A nanobody interface on galactose-6-phosphate isomerase subunit LacA

The surface that this nanobody covers on galactose-6-phosphate isomerase subunit LacA is built from helices and adjoining loops. It combines a hydrophobic patch of valine, leucine, alanine and isoleucine with aspartates, lysines and small polar residues. All structures here are predicted, and every binding outcome is inferred from them rather than measured.

The target sequence is: MAIVVGADLKGTRLKDVVKNFLVEEGFEVIDVTKDGQDFVDVTLAVASEVNKDEQNLGIVIDAYGAGPFMVATKIKGMVAAEVSDERSAYMTRGHNNARMITVGAEIVGDELAKNIAKAFVNGKYDGGRHQVRVDMLNKMC

The starting nanobody is: QLQLVESGGGLVQAGGSMRLSCAASRNVDLIYGGWHRQAPGKQRELVAKIFADGTTYADSVKGRFTISRDNTKNTVYLQMNSLKVEDTAVYYCAAIPAETADRYWGQGTQVTVSS

This is the structural model for those sequences.
Amino acid sequence: MAIVVGADLKGTRLKDVVKNFLVEEGFEVIDVTKDGQDFVDVTLAVASEVNKDEQNLGIVIDAYGAGPFMVATKIKGMVAAEVSDERSAYMTRGHNNARMITVGAEIVGDELAKNIAKAFVNGKYDGGRHQVRVDMLNKMC
Amino acid sequence: QLQLVESGGGLVQAGGSMRLSCAASRNVDLIYGGWHRQAPGKQRELVAKIFADGTTYADSVKGRFTISRDNTKNTVYLQMNSLKVEDTAVYYCAAIPAETADRYWGQGTQVTVSS
């Protein structure tokens, strides 16, 4: 399992905070951030790496999180959530099989971002009754 | 797995027009299309990109170039008007299918603008 991270210019500082935290926690982190990418470019790059392995998870950070979230909803089979708290990150992983979360660097501070990331990456998809709704989402694209 | 084939390049006089095409090798839903170029001795640079219907252009081509997409033909286009000698380069198509989000590149097509 690798945690794929990416950010545009406005999200890069917080992305580095989250990346360093996850490395310290013992996770394999793949950073796809590149100069000159906007939130569309970086979200697609994270999704590409997440799609290489069914165990991979993605975290995209820009100014507010909403743009990357909208981009992710256009990718077939990608369940994503814009989150600003660790409870939502944990639950969307567990109930929705979200494989990508998006976070706003102008919305959350460093410690909250670390807690969000930890909750997301330690979450486990529960399956069962939730799969019906996940299947419906995956057919909409 | 997905191949992109560029066409439409060649020699054109300054002030002229040219349309580049980039066709995908199979029927896919392309959510992203882009054109990049590389002049001799320079780095490859973004010229234009389209995501859904939103477009972005390099400052050097704004008002002269138009990117578009036709998903019924799995094709991305670049209409180039008012061409300048400085537009001389190899033009590369990029595209991303919705199913994988993977970026694919074409092999490039030469555009030469003569004075």

Numbering runs sequentially along each chain, without an antibody scheme. The binder initially meets the target through all three complementarity-determining regions (CDRs): Tyr32 in CDR1, Lys49 and Phe51 in CDR2, and much of the stretch from Ile96 to Asp102 in CDR3. Each variant is made from the best design so far and compared with it.

The predicted affinity conferred by Phe51Leu + Ala98Ser trails that of the starting design. Phe51 lies against target Val40, Leu44, Val71 and Lys74, while Ala98 rests on target Lys76 and shares a backbone hydrogen bond with it. The variant cannot be placed reliably. Leucine may cover the patch less fully than an aromatic ring, but either mutation could be responsible.

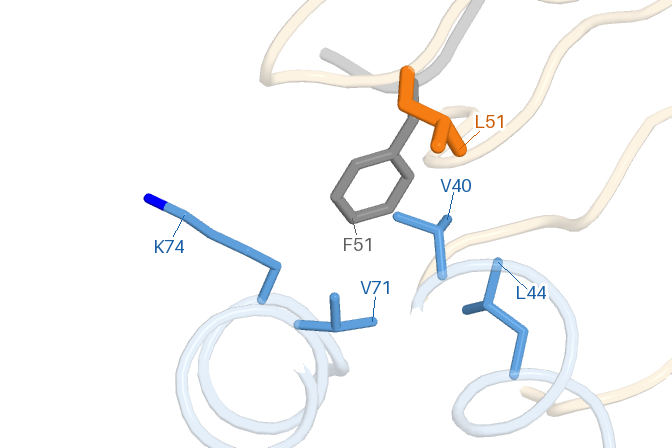
Phe51Leu is laid onto the earlier design's pose, with the old side chain in gray, the new one in orange and target Val40, Leu44, Val71 and Lys74 in blue. These views use one predicted model apiece and draw its polar contacts as dashes; the description keeps to bonds found in a majority of the models.

The Lys49Arg + Ala101Lys variant's computed affinity decreases. Lys49 forms salt bridges with target Asp38 and Asp41, and Ala101 sits against target Ala47 and Ile75. Arginine keeps the charge but changes its geometry, whereas lysine brings length and charge to a nonpolar contact. With the new binding mode uncertain, both remain possible causes.

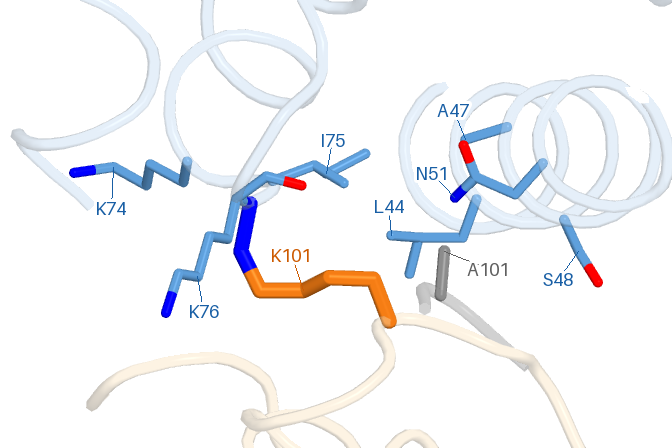
Ala101Lys is shown with target residues including Ala47, Ser48 and Ile75.

When Ala98Ser + Asp102Asn is introduced, the modelled complex is weaker and its arrangement unclear. Asp102 originally makes a hydrogen bond to target Ser48. A neutral amide may accept that bond less strongly than a carboxylate, although its effect cannot be separated from that of the new serine.

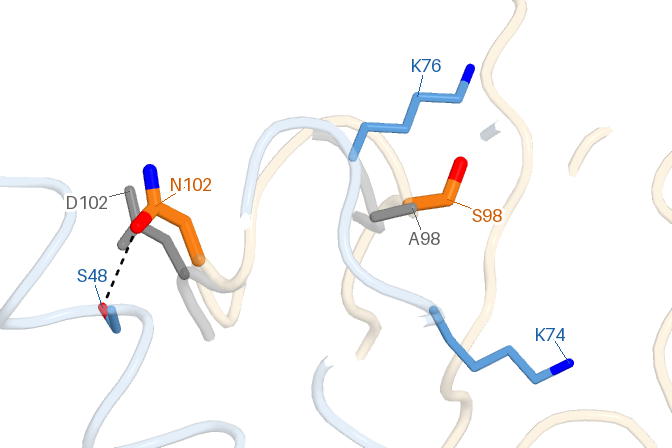
Ala98Ser + Asp102Asn is shown with target Ser48, Lys74 and Lys76.

Tyr32Lys + Ala101Val is predicted to render the binder less potent, and no dependable placement emerges. Tyr32 leans on target Leu44, a hydrophobic partner that probably suits a ring better than a charged chain. The branched valine may also crowd target Ala47 and Ile75.

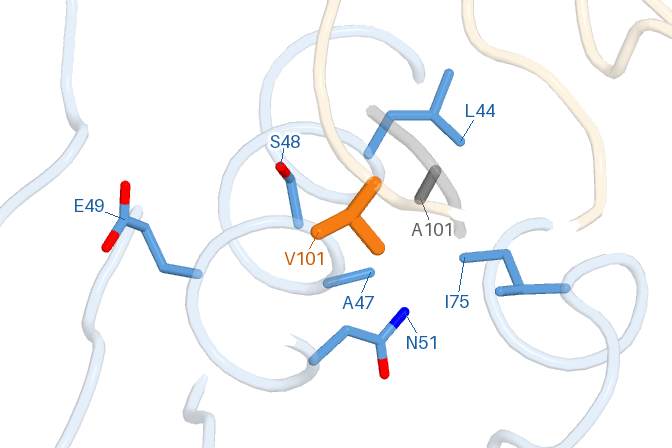
Ala101Val is laid onto the earlier design's pose near target Leu44, Ala47, Ser48 and Ile75.

The affinity expected from Glu99Asn falls below that of the starting design. Glu99, in CDR3, only grazes target Asn51 and Lys76, and the variant's contacts are unresolved. Losing a negative charge near that lysine may matter, but such light contacts do not by themselves explain the result.

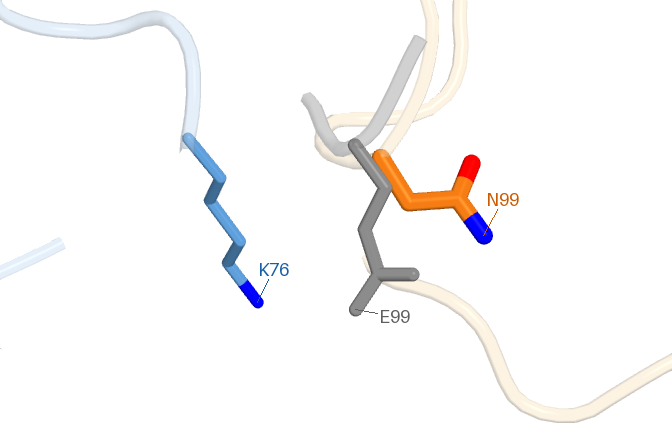
Glu99Asn is laid onto the earlier design's pose beside target Lys76.

For the Ile31Pro + Ala98Ser variant, predicted affinity drops. Ile31, in CDR1, has only a glancing contact with target Lys74. Proline could distort the loop by restricting its backbone, and serine could disturb packing against target Lys76, but the model is too uncertain to distinguish these effects.

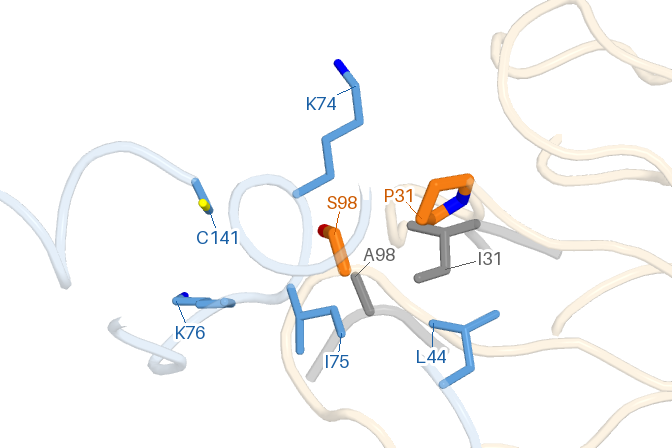
Ile31Pro + Ala98Ser is shown with target residues including Lys74, Ile75 and Lys76.

With Tyr32Met + Ala98Ile, the computed complex is weaker, so the starting design remains the best so far. A flexible chain replaces the ring on target Leu44, and a bulky branch replaces the methyl group against target Lys76. The variant lacks a reliable orientation, which suggests that hydrophobic character alone is insufficient at one or both positions.

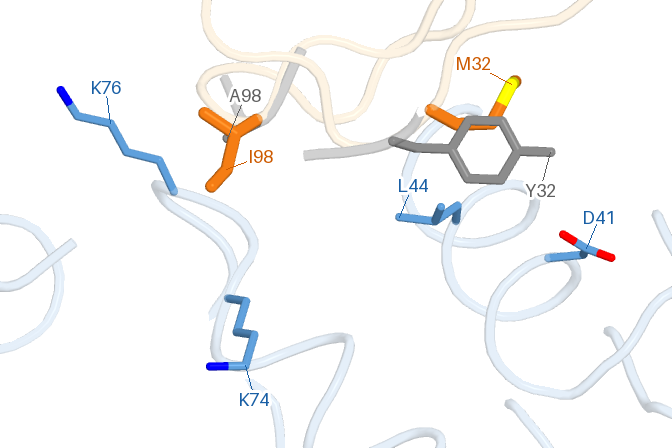
Tyr32Met + Ala98Ile is shown with target Asp41, Leu44, Lys74 and Lys76.

Gly54Met + Thr100Gly renders the binder far more potent in the prediction, and both mutations are carried forward. Gly54, in CDR2, has no consistent partner, whereas methionine brushes target Phe39 and Val40. Position 100 keeps its hydrogen bond to target Asn51, which uses the binder's backbone and so needs no side chain. Methionine may extend the hydrophobic coverage and glycine may relax CDR3, but these modest contact changes do not account for so large a gain.

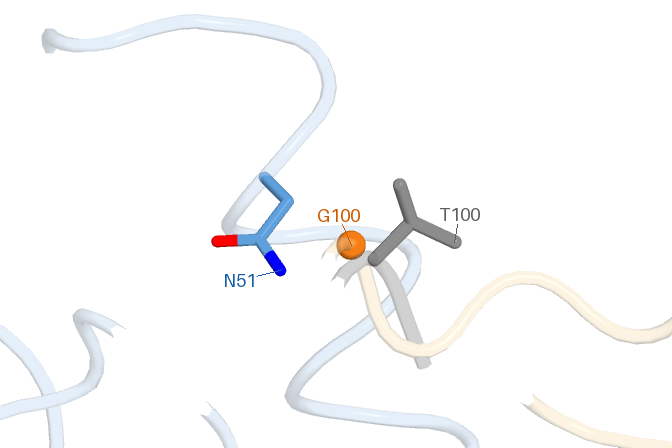
Thr100Gly is shown beside target Asn51.

The predicted affinity conferred by Pro97Asp + Ala98Ser lags far behind that of the best design so far. Pro97 makes no lasting target contact, but its rigidity may help CDR3 present Ala98 to target Lys76. The variant gives no trustworthy complex, and the loss cannot be assigned to either mutation alone.

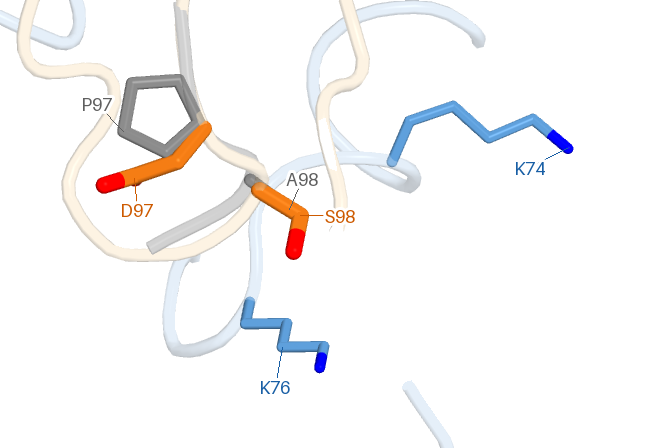
Pro97Asp + Ala98Ser is shown with target Lys74 and Lys76.

The Ala101Asp variant's modelled affinity decreases sharply, leaving its position on the target undefined. Alanine's methyl group fits against target Ala47 and Ile75. A carboxylate there would probably need more room and would have to shed water without a compensating partner.

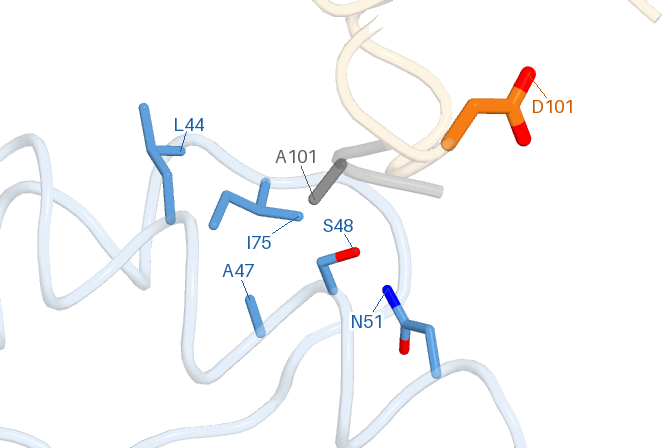
Ala101Asp is shown among target Leu44, Ala47, Ser48, Asn51 and Ile75.

When Ala98Ser is introduced alone, the predicted complex is weaker. Serine preserves the backbone hydrogen bond with target Lys76 but loses the packing against it, while binder Ile31 gains contact with target Lys74. A methyl group seems to suit the lysine's aliphatic stem better than a hydroxyl does. This cost may contribute to the earlier paired results without explaining them entirely.

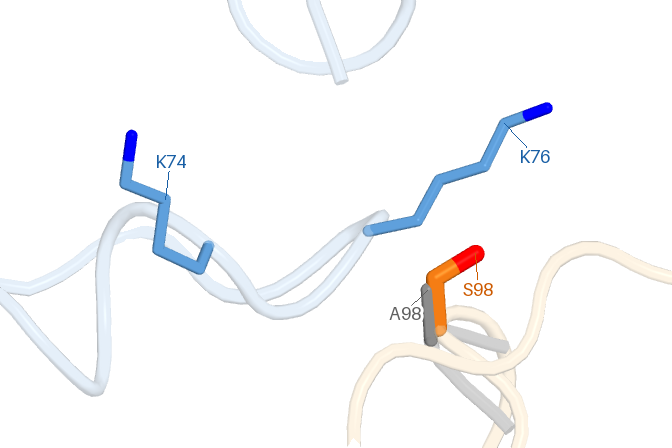
Ala98Ser is shown beside target Lys74 and Lys76.

Ile96Val is expected to make the binder more potent, and it is retained. Both side chains pack against target Leu44, so the contacts offer no clear explanation. Valine, shorter by one carbon, may provide the same hydrophobic contact with less crowding at the base of CDR3.

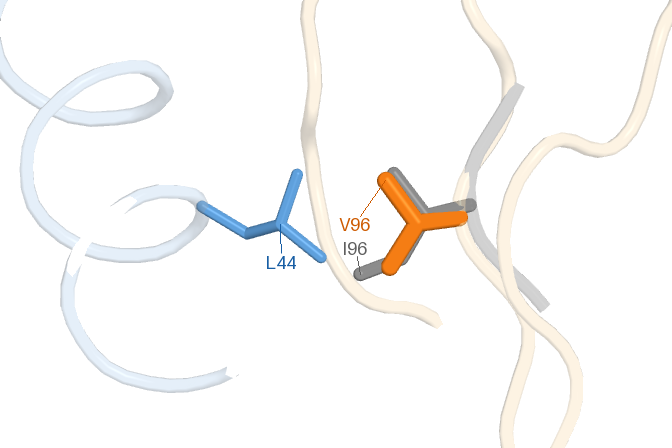
Ile96Val is shown beside target Leu44.

The computed affinity conferred by Asp53Gly + Gly100Thr exceeds that of the best design so far, and both mutations are kept. Position 53, in CDR2, has no stable target contact before or after, and the restored Thr100 maintains the backbone bond to target Asn51. Nearby, binder Glu99 gains a salt bridge with target Lys76, which may underlie the improvement, though neither mutation is isolated. Since favorable pairs move position 100 in both directions, neither glycine nor threonine can be called preferable.

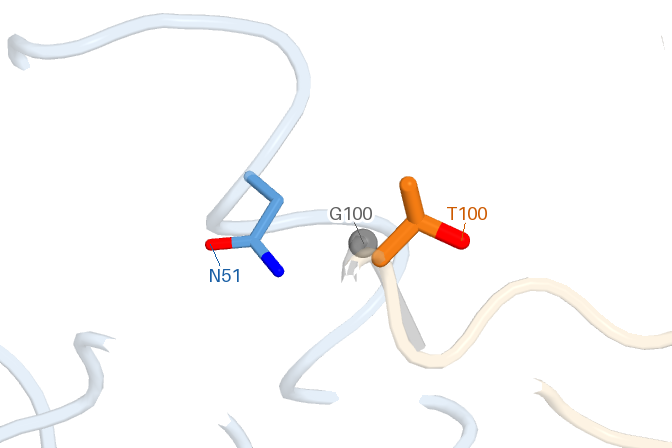
Gly100Thr is shown beside target Asn51.

The Ile31Arg variant's predicted affinity falls steeply. Ile31 lies only loosely against target Leu44, Lys74 and Ile75, yet the variant has no well-defined binding mode. A long, positively charged side chain may be unwelcome near the target's lysines, or isoleucine may help to shape CDR1.

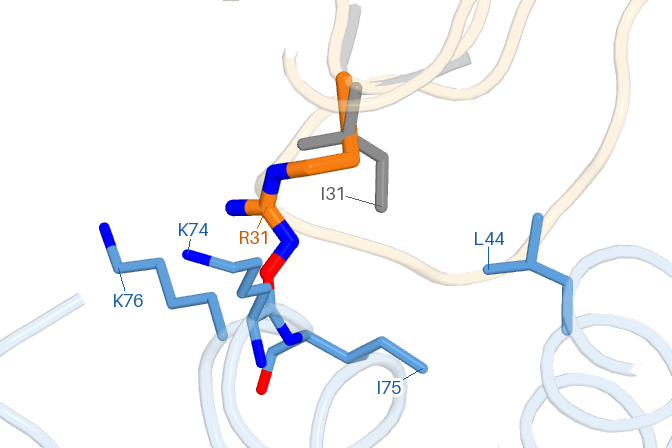
Ile31Arg is shown with target Leu44, Lys74, Ile75 and Lys76.

When Ala101Tyr is introduced, the modelled complex is far weaker and cannot be positioned with confidence. Ala101 now nestles among target Ala47, Ser48 and Ile75, where an aromatic ring probably cannot fit. Limited space is also consistent with the losses for aspartate alone and for lysine and valine in pairs.

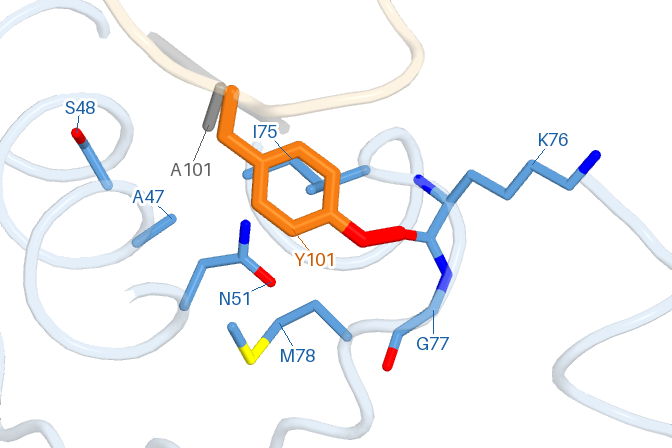
Ala101Tyr is shown with target residues including Ala47, Ser48, Asn51 and Ile75.

The best design overall differs from the start by Asp53Gly + Gly54Met + Ile96Val. Its predicted binding is far stronger, and its interface is modelled with confidence.

Its sequence is: QLQLVESGGGLVQAGGSMRLSCAASRNVDLIYGGWHRQAPGKQRELVAKIFAGMTTYADSVKGRFTISRDNTKNTVYLQMNSLKVEDTAVYYCAAVPAETADRYWGQGTQVTVSS

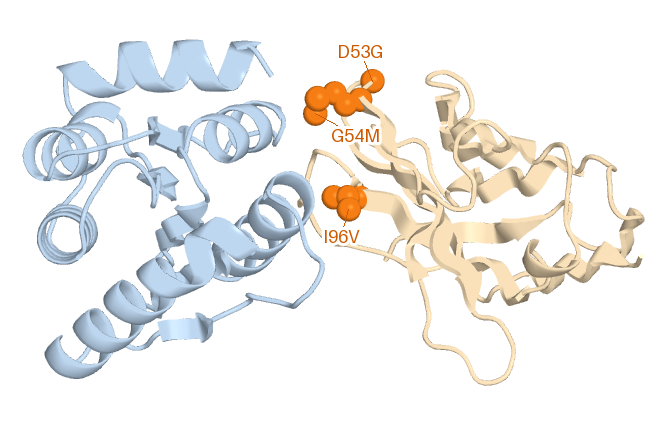
The final complex is shown with the target in pale blue, the binder in pale orange and the positions of Asp53Gly, Gly54Met and Ile96Val as orange spheres.

On this surface, the predictions favor hydrophobic coverage centred on target Leu44. The binder supplies it through Val96, preferred to isoleucine, and the rings of Tyr32 and Phe51, which also reach target Val40. Complementary polar groups surround this core: binder Lys49 pairs with target Asp38 and Asp41, binder Glu99 with target Lys76, and binder Asp102 with target Ser48. The preferences at positions 32, 49, 51 and 102 are less certain, because they rest on contacts and paired mutations.

In CDR3, the predictions favor small, nonpolar alanines at 98 and 101, and a loop shape that preserves the backbone bonds from position 98 to target Lys76 and from position 100 to target Asn51. Either glycine or threonine serves at 100. In CDR2, Gly53 and Met54 accompany predicted gains, although neither is tested alone. The changes to avoid are bulk or charge at 101, a hydroxyl at 98, arginine at 31 and loss of the acid at 99, with more tentative cautions against introducing proline at 31 or removing it at 97.